# Fitting a minibinder to a C2H2-type domain-containing protein

This site on a C2H2-type domain-containing protein poses a problem of mixed chemistry. Its helices present the greasy side chains of tryptophan, phenylalanine and leucine, while the neighboring loops offer acidic groups and backbone atoms that need polar partners. A 69-residue helical minibinder has to accommodate both.

Target sequence: MVIMIHQMRAETGPTGATDSVVSWHIVRDADLTALCGRELAADAPLQDATRWTVDPDHNCHTCGALFLRETPYLPDEHTG

Starting binder: SRVRSIMREIVRLLKSSPDSFREARRVLERLKDEDPEIFRDVERGFRRVFRGNPLARALIIALIIEVLQ

Co-folded model of the target and the binder:
């Protein structure tokens, strides 16, 4: 039984060095295409999405926006 | 309430575009400097509202970390 989960996957720099993350993206499960449409390398680091707080300077804000648009839970959705 | 209005604006900006992320950050930075009690209330409000959605909460906390740095 598999439940879809969101994870984060790295976009690395032109050299491909594992310690040079250009941006963290949100993916579904282990997908190679981020929510924003960026294609990511199959060997790029994959981490639990709650680690989004670890390196905020390198987070893809487009992925963040697209995820929040999927979230019907937001406080202003039914505000009066 | 002013806290709820600010929370609504931040979420609207974060959902809009990468450019709007900087504006959301600026709103919180000004709030932190000008009215730290309201800033804390906004932070607590976000932690409460998103407690059931770990990724949504992480997105907001990451923004707050950037503001505090």
């Amino acid at each position: 039984m598999v439940i879809m989960i969101h994870q984060m996957r790295a976009e690395t720099g032109p050299t491909g060095a594992t310690d040079s993350v250009v941006s963290w993206h949100i993916v579904r499960d282990a997908d190679l295409t981020a929510l924003c449409g960026r294609e990511l390398a199959a060997d790029a680091p994959l981490q639990d999405a709650t680690r989004w707080t670890v390196d905020p300077d390198h987070n893809c804000h487009t992925c963040g926006a697209l995820f929040l648009r999927e979230t019907p839970y937001l406080p202003d959705e039914h505000t009066g | 309430s002013r806290v709820r209005s600010i929370m609504r604006e931040i979420v609207r900006l974060l959902k809009s575009s990468p450019d709007s992320f900087r504006e959301a950050r600026r709103v919180l930075e000004r709030l932190k400097d000008e009215d730290p009690e309201i800033f804390r209330d906004v932070e607590r409000g976000f932690r409460r509202v998103f407690r059931g959605n770990p990724l949504a909460r992480a997105l907001i906390i990451a923004l707050i970390i950037e503001v505090l740095q």

All structures here are models, and the effects on binding are computed estimates that no experiment has checked. Substitutions are always in the binder. Each mutant is made from, and compared with, the best design so far, which I call the template.

## Helices 1 and 4 and the surface around the target's Phe67

R8E reverses the charge of a helix 1 arginine that grazes the target's Asp76. Predicted binding is essentially unchanged, so the template stays. The glutamate only brushes the target's Tyr73 and Pro75, suggesting that neither side chain is engaged enough for its charge to matter.

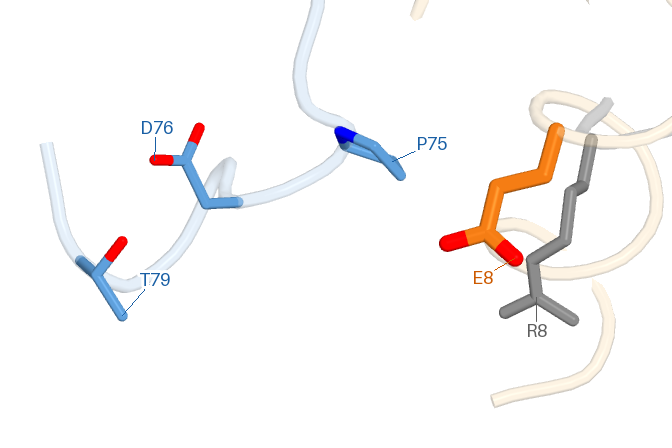
R8E near the target's Pro75, Asp76 and Thr79, with the old side chain gray, the new one orange and target residues blue. Throughout, dashed lines are the polar contacts of just the one model drawn; a bond that most other predictions lack is treated as absent in the text.

L55V shortens a helix 4 leucine that rests against the target's His6, Ile26, Ala49 and Phe67. This mutant is predicted to bind more tightly and becomes the template. Valine keeps only the Ala49 and Phe67 contacts. Touching fewer residues need not be a loss, and a compact hydrophobic group may let the helix settle more comfortably.

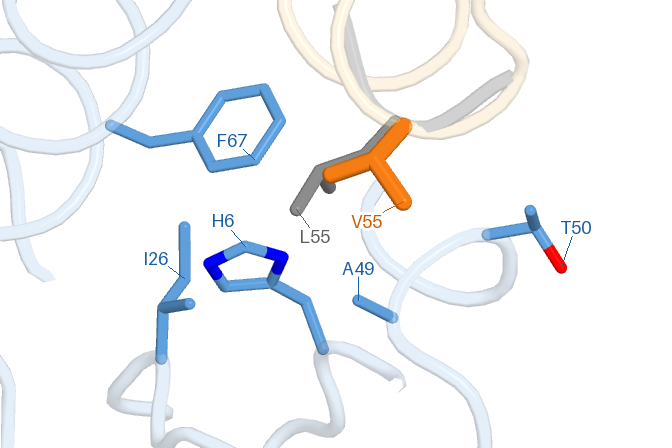
L55V with the target's His6, Ile26, Ala49, Thr50 and Phe67.

F50M, V55L and E66D come together. Phe50 in helix 3 lies on the target's Tyr73, Val55 on its Ala49 and Phe67, and Glu66 in helix 4 on its Pro56, close to Asp57. The mutant is predicted to bind much more weakly. Met50 merely skims the target's Leu74, and the binder's Val49 also loses Tyr73. Leu55 regains its old contacts, while Asp66 leaves Pro56 but keeps a negative charge near Asp57. Restoring leucine probably explains only part of the drop.

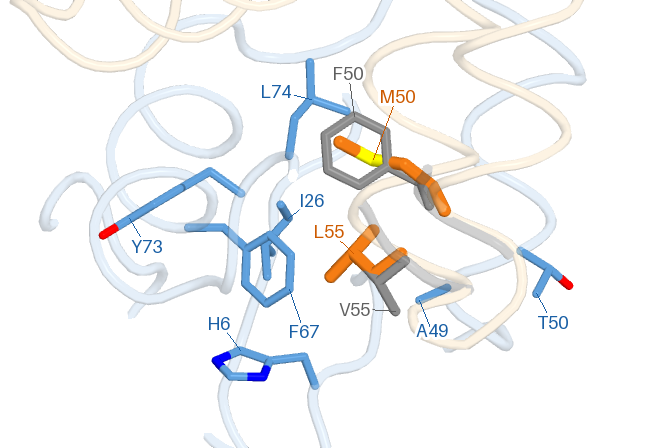
V55L and F50M with the target's Ile26, Ala49, Phe67, Tyr73 and Leu74.

## Helix 2 and the center of helix 4

The next mutant combines F21W, L59F and Q69T. Phe21 in helix 2 leans on the target's His61, Leu59 in helix 4 sits among its Ile26, Trp52, Gly64, Phe67 and Leu68, and the terminal Gln69 lightly touches its Pro56 and Asp57. Much weaker binding is predicted. Both larger rings keep the same partners, and Thr69 has no lasting contact. The binder's Glu66 gains a hydrogen bond to His61, but its Ser16 loses a backbone bond to the target's Arg69. Extra bulk may shift the binder, though no single substitution can be blamed.

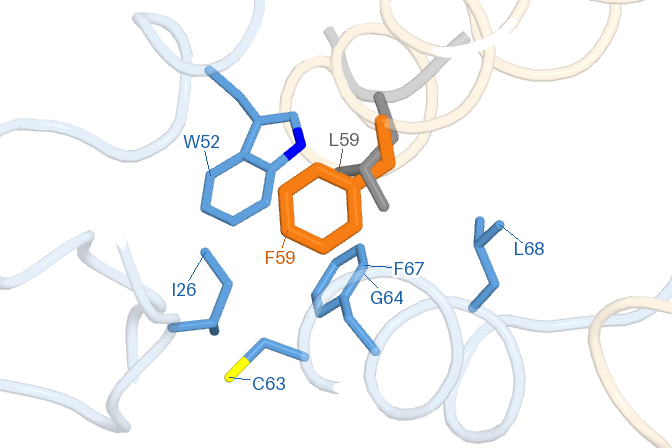
L59F among the target's Ile26, Trp52, Gly64, Phe67 and Leu68.

R4E, F21V and L59N alter a helix 1 arginine with no regular target partner, the ring on the target's His61, and that same central leucine. Here the mutant is predicted to bind far more weakly, and the modeling finds no reliable placement for it. Putting a polar amide into a hydrophobic patch is a plausible cause, but the other substitutions may contribute.

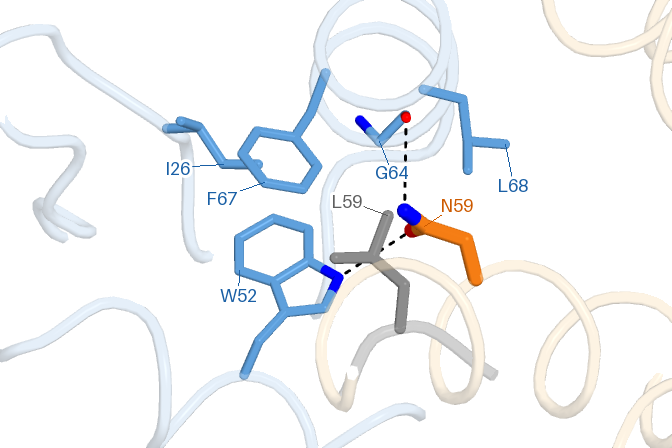
L59N with the target's Ile26, Trp52, Gly64, Phe67 and Leu68.

S16R, F21A and V55T replace the helix 1 serine whose backbone bonds to the target's Arg69, the ring on its His61, and the valine on its Ala49 and Phe67. The prediction is for far weaker binding. Arg16 preserves the backbone bond, but Ala21 hardly reaches His61 and Thr55 retains only Phe67. The binder's Ala62 gains the target's Thr53, while Val49 loses Tyr73. Thinner nonpolar packing in several places could account for the result.

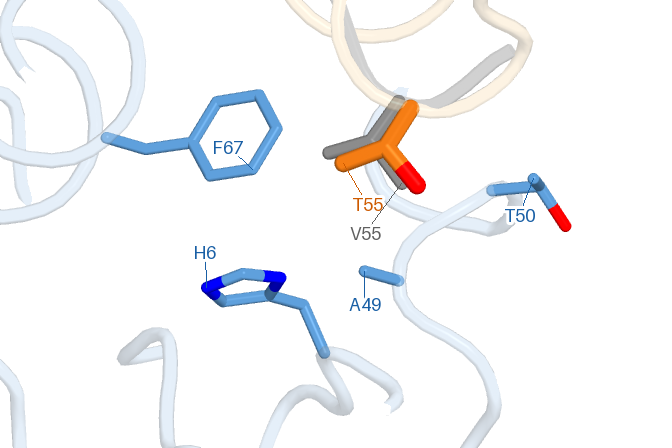
V55T beside the target's His6, Ala49, Thr50 and Phe67.

## The aromatic contacts and the ends of helix 4

F50L removes the ring that meets the target's Tyr73. This mutant is predicted to bind about as well as the template, which is retained. Leucine still covers Tyr73, although the binder's Val49 no longer does. An aromatic group therefore seems optional at position 50.

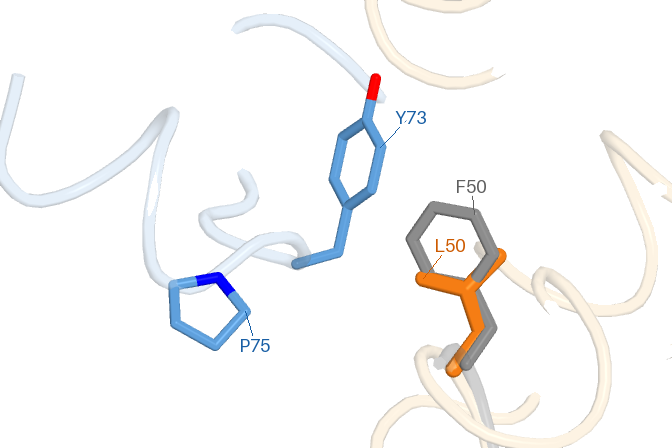
F50L next to the target's Tyr73 and Pro75.

With F21Q, a polar amide replaces the ring against the target's His61. The mutant is predicted to bind more weakly. Glutamine still lies against His61 and hydrogen-bonds to both its side chain and its backbone, while the binder's Pro18 loses the target's Thr62. Polar groups must give up water to form such bonds, so they may not repay the loss of phenylalanine's packing.

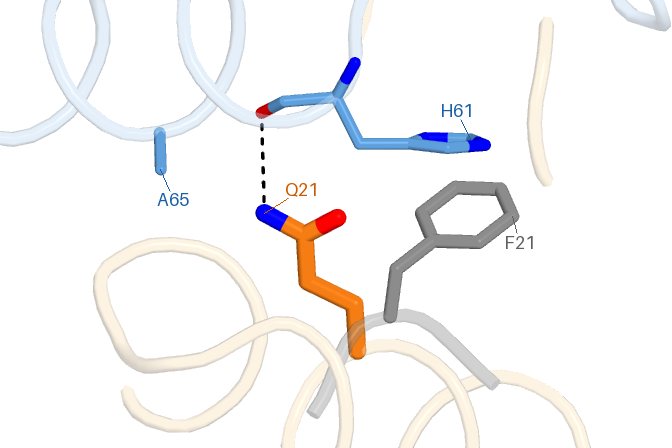
F21Q with the target's His61 and Ala65.

A56V enlarges a helix 4 alanine that only just reaches the target's Phe67 and Leu68. Weaker binding is predicted. Valine presses against both residues and Thr71, and the binder's Pro54 picks up the target's Thr50, but Val49 loses Tyr73. The added contacts do not explain the decline. Crowding, or valine's poorer fit to a helical backbone, might.

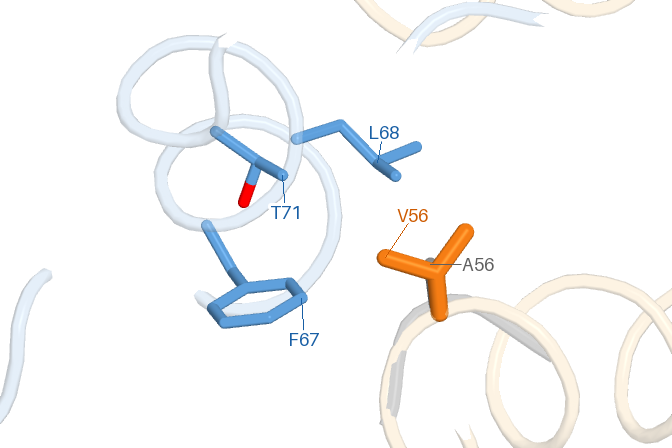
A56V facing the target's Phe67, Leu68 and Thr71.

E66Q neutralizes the glutamate that rests on the target's Pro56, near the negatively charged Asp57. Predicted binding is tighter, and this mutant takes over as the template. Glutamine keeps the Pro56 packing and adds hydrogen bonds to the Pro56 backbone and to Asp57. The likely benefit is that a repelling carboxylate becomes a hydrogen-bond donor of nearly the same shape.

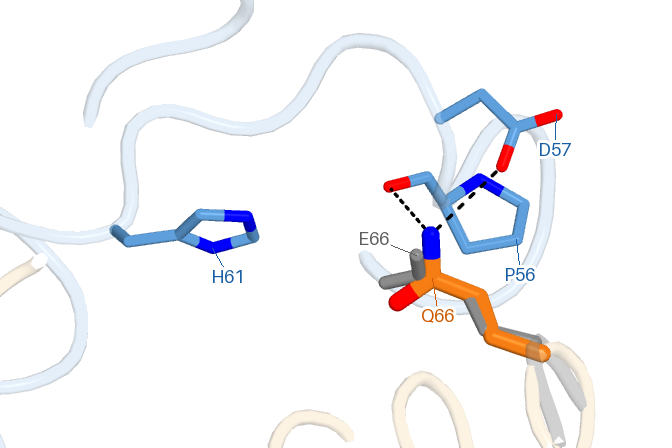
E66Q with the target's Pro56, Asp57 and His61.

## Helices 1 and 3 and their neighbors

L14F, P18K and A58W change a helix 1 leucine on the target's Leu68, a helix 2 proline on its Thr62, and a helix 4 alanine on its Thr50. The combination is predicted to bind much more weakly, with no dependable bound arrangement. Every replacement is larger than the original, so steric interference is plausible, but this mutant cannot show where.

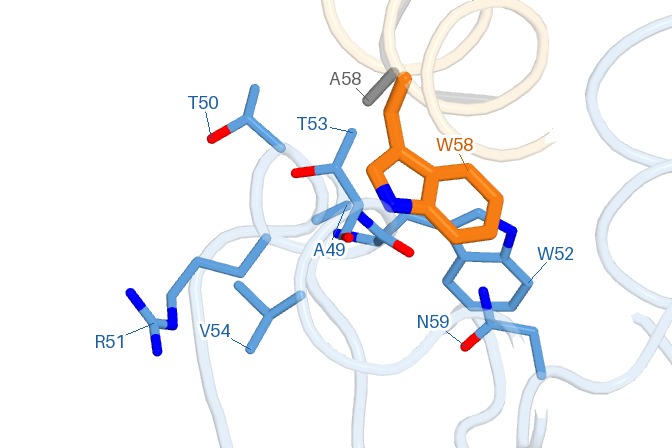
A58W laid onto the template's pose, near the target's Ala49, Thr50, Trp52 and Thr53.

V49A trims a helix 3 valine that contacts the target's Pro75. There is no appreciable change in predicted binding, and the template is kept. The binder's new alanine has no consistent target partner, so this peripheral contact apparently contributes little.

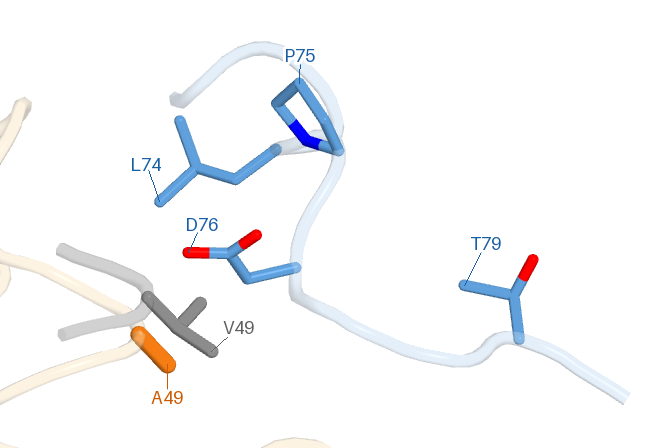
V49A near the target's Leu74, Pro75 and Asp76.

K15R swaps a helix 1 lysine that lies along the target's Leu68 and Arg69 and bonds to Arg69 through its backbone. The mutant is predicted to bind comparably and is not carried forward. Arginine keeps those interactions and adds hydrogen bonds to the backbone of the target's Leu68 and Thr71. These may simply replace bonds to water, leaving little net gain.

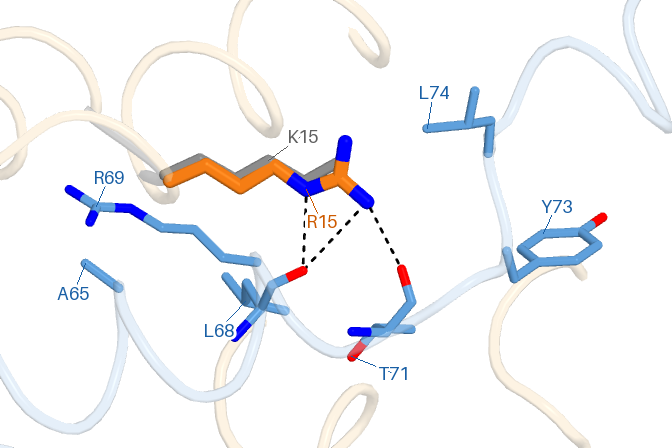
K15R with the target's Leu68, Arg69, Thr71 and Tyr73.

I38T changes a helix 3 isoleucine that makes no sustained contact with the target. Predicted binding holds level, and so the template stands. Threonine also stays clear of the target, which probably explains why the change goes unfelt.

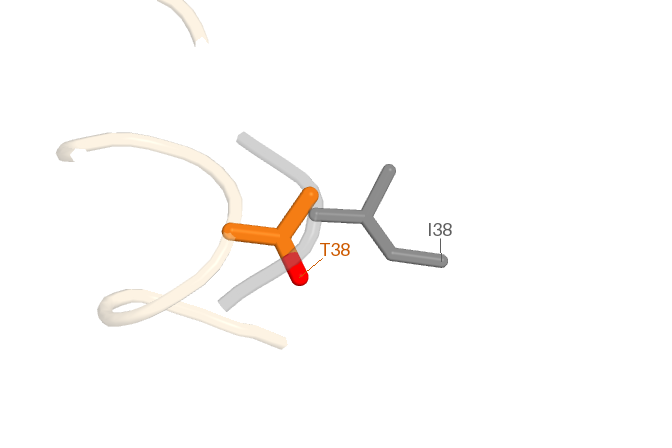
I38T, with no target residue close enough to be drawn.

L14F now appears alone, at the leucine touching the target's Leu68. It is predicted to bind far more weakly. The ring reaches the target's Ala65 as well as Leu68, but over in helix 4 the binder's Ile65 loses the target's Thr53. The bulkier group may lever the binder out of position. It could also account for much of the drop in the earlier mutant containing L14F.

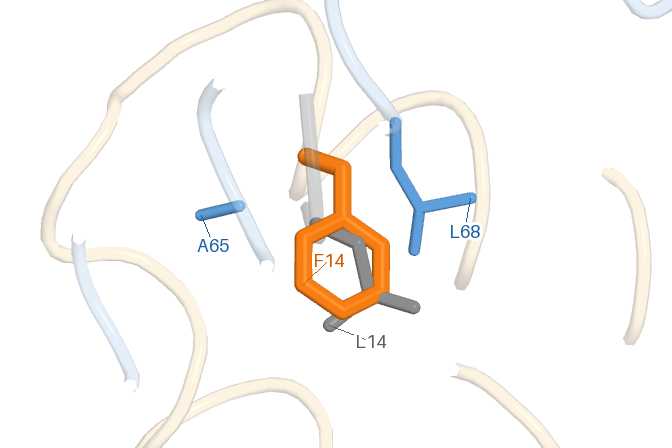
L14F by the target's Ala65 and Leu68, with the old binder laid onto the new pose.

## Around the target's Trp52 and its Thr71 loop

R8T, P18A and A62S affect Arg8, which in this template lies against the target's Glu77, Pro18 on its Thr62, and Ala62 of helix 4 on its Trp52. Binding is predicted to be about the same, so none is adopted. Thr8 brushes the target's Tyr73, Ala18 moves to His61, and Ser62 stays on Trp52 while bonding to the backbone of Trp52 and Thr53. The binder's Leu59 also picks up Ile26. These positions may be tolerant, or gains and losses may cancel.

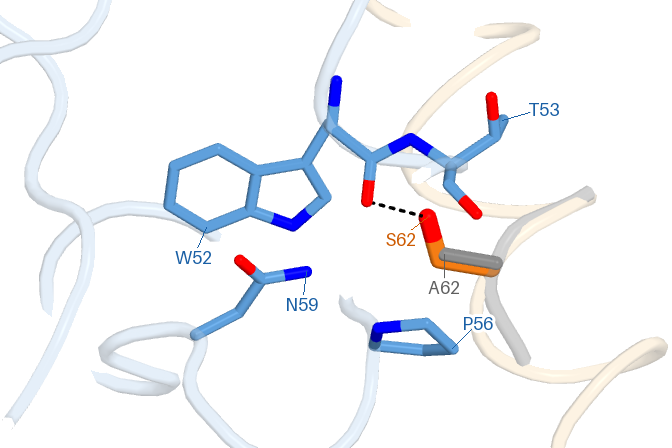
A62S with the target's Trp52, Thr53, Pro56 and Asn59.

A58D introduces a carboxylate where alanine meets the target's Thr50. This single substitution is predicted to make binding much weaker, and no convincing complex emerges. The spot probably has neither room nor a compensating partner for a charge, and aspartate also favors helices less than alanine does. A tight space would fit the earlier mutant containing A58W too.

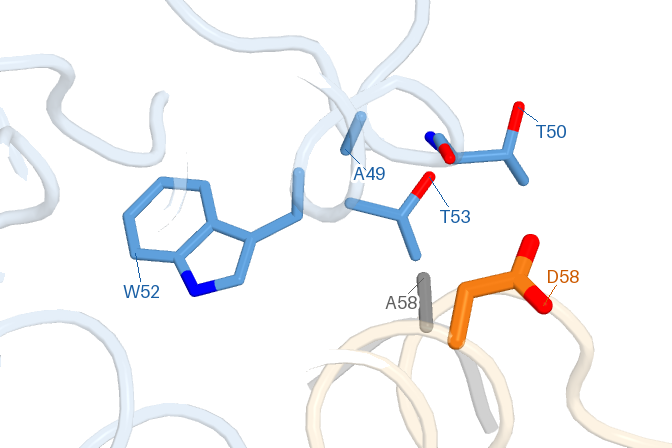
A58D laid onto the template's pose, beside the target's Ala49, Thr50, Trp52 and Thr53.

R8D, K15R and L59I replace Arg8 by the target's Glu77, Lys15 along its Leu68 and Arg69, and Leu59 among its Trp52, Gly64, Phe67 and Leu68. The mutant is predicted to bind more tightly, and all three enter the template. Asp8 makes backbone and side-chain hydrogen bonds with the target's Tyr73, Arg15 again bonds to the Leu68 and Thr71 backbone, and Ile59 keeps leucine's partners. The binder's Arg4 gains Pro75, and its Phe50 and Ala56 gain Thr71, while Pro18 loses Thr62. Closer seating against this loop may be the reason. K15R made no difference alone, and the credit cannot be divided further.

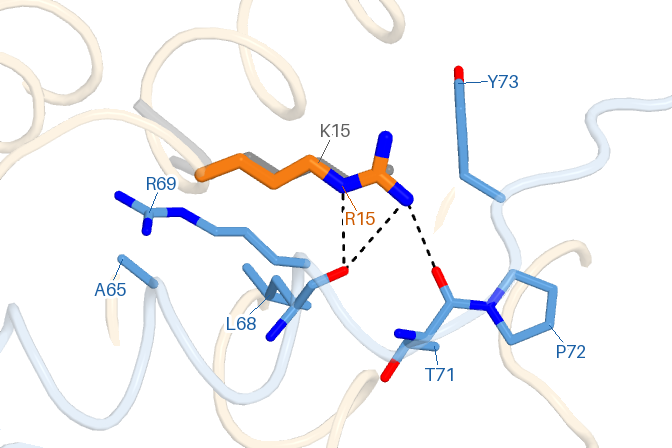
K15R in the combined mutant, with the target's Leu68, Arg69, Thr71 and Tyr73.

R15Y puts an aromatic ring in place of the arginine that runs along the target's Leu68 and Arg69 and bonds to the Leu68 and Thr71 backbone. Far weaker binding is predicted, so arginine stays. Tyrosine makes the same kinds of contact, and the binder's Pro18 even regains Thr62, so the contacts offer no explanation. Flexibility or positive charge, which lysine and arginine share, may be what matters.

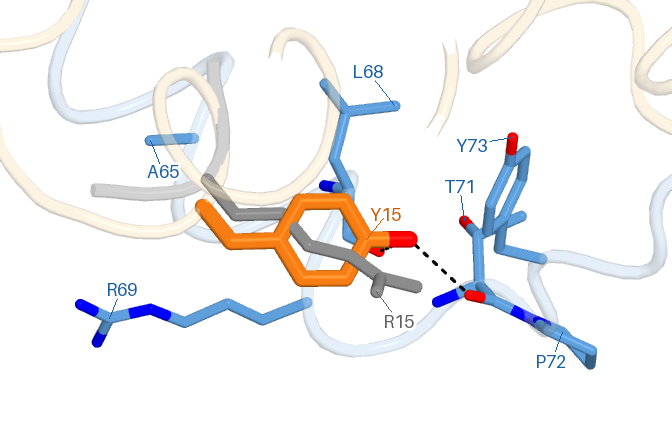
R15Y with the target's Leu68, Arg69, Thr71 and Tyr73.

## The interface as a whole

The best design carries R8D, K15R, L55V, L59I and E66Q. Its interface is modeled with confidence, and it is predicted to bind much more tightly than the starting binder.

Final binder: SRVRSIMDEIVRLLRSSPDSFREARRVLERLKDEDPEIFRDVERGFRRVFRGNPVARAIIIALIIQVLQ

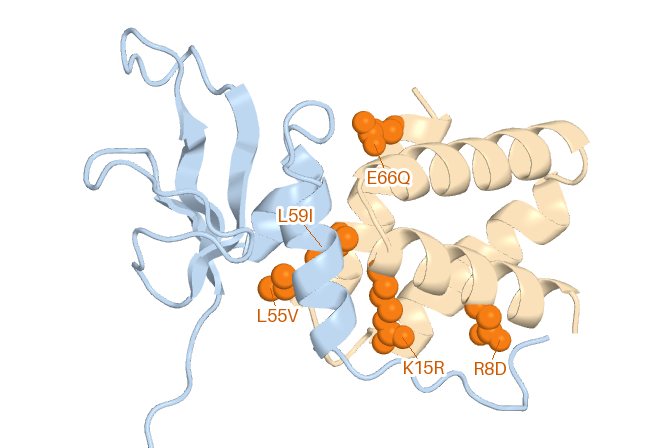
The final complex, with the target pale blue, the binder pale orange and side chains that differ from the start as orange spheres.

The predictions favor a closely fitted hydrophobic center. On helix 4, that means a compact valine at 55 against the target's Phe67, alanine at 56 and 58, and leucine or isoleucine at 59 among the target's Trp52, Phe67 and Leu68. Leu14 on the target's Leu68 and Phe21 on its His61 extend this surface, and phenylalanine or leucine at 50 can cover its Tyr73.

Toward the edges, the models prefer a neutral amide at 66 beside the target's Asp57 and a long, basic side chain at 15. Aspartate at 8, bonded to the target's Tyr73, is supported only in combination. Positions 38 and 49 appear forgiving.

The things to avoid are extra bulk at 14 and 56, aspartate at 58, an acid at 66, tyrosine at 15 and glutamine at 21. Large rings at 58 or 59 and polar groups at 55 or 59 are also suspect, though they appear only alongside other substitutions. Across this site, the predictions reward side chains that match the available space and charge more reliably than side chains that simply add contacts.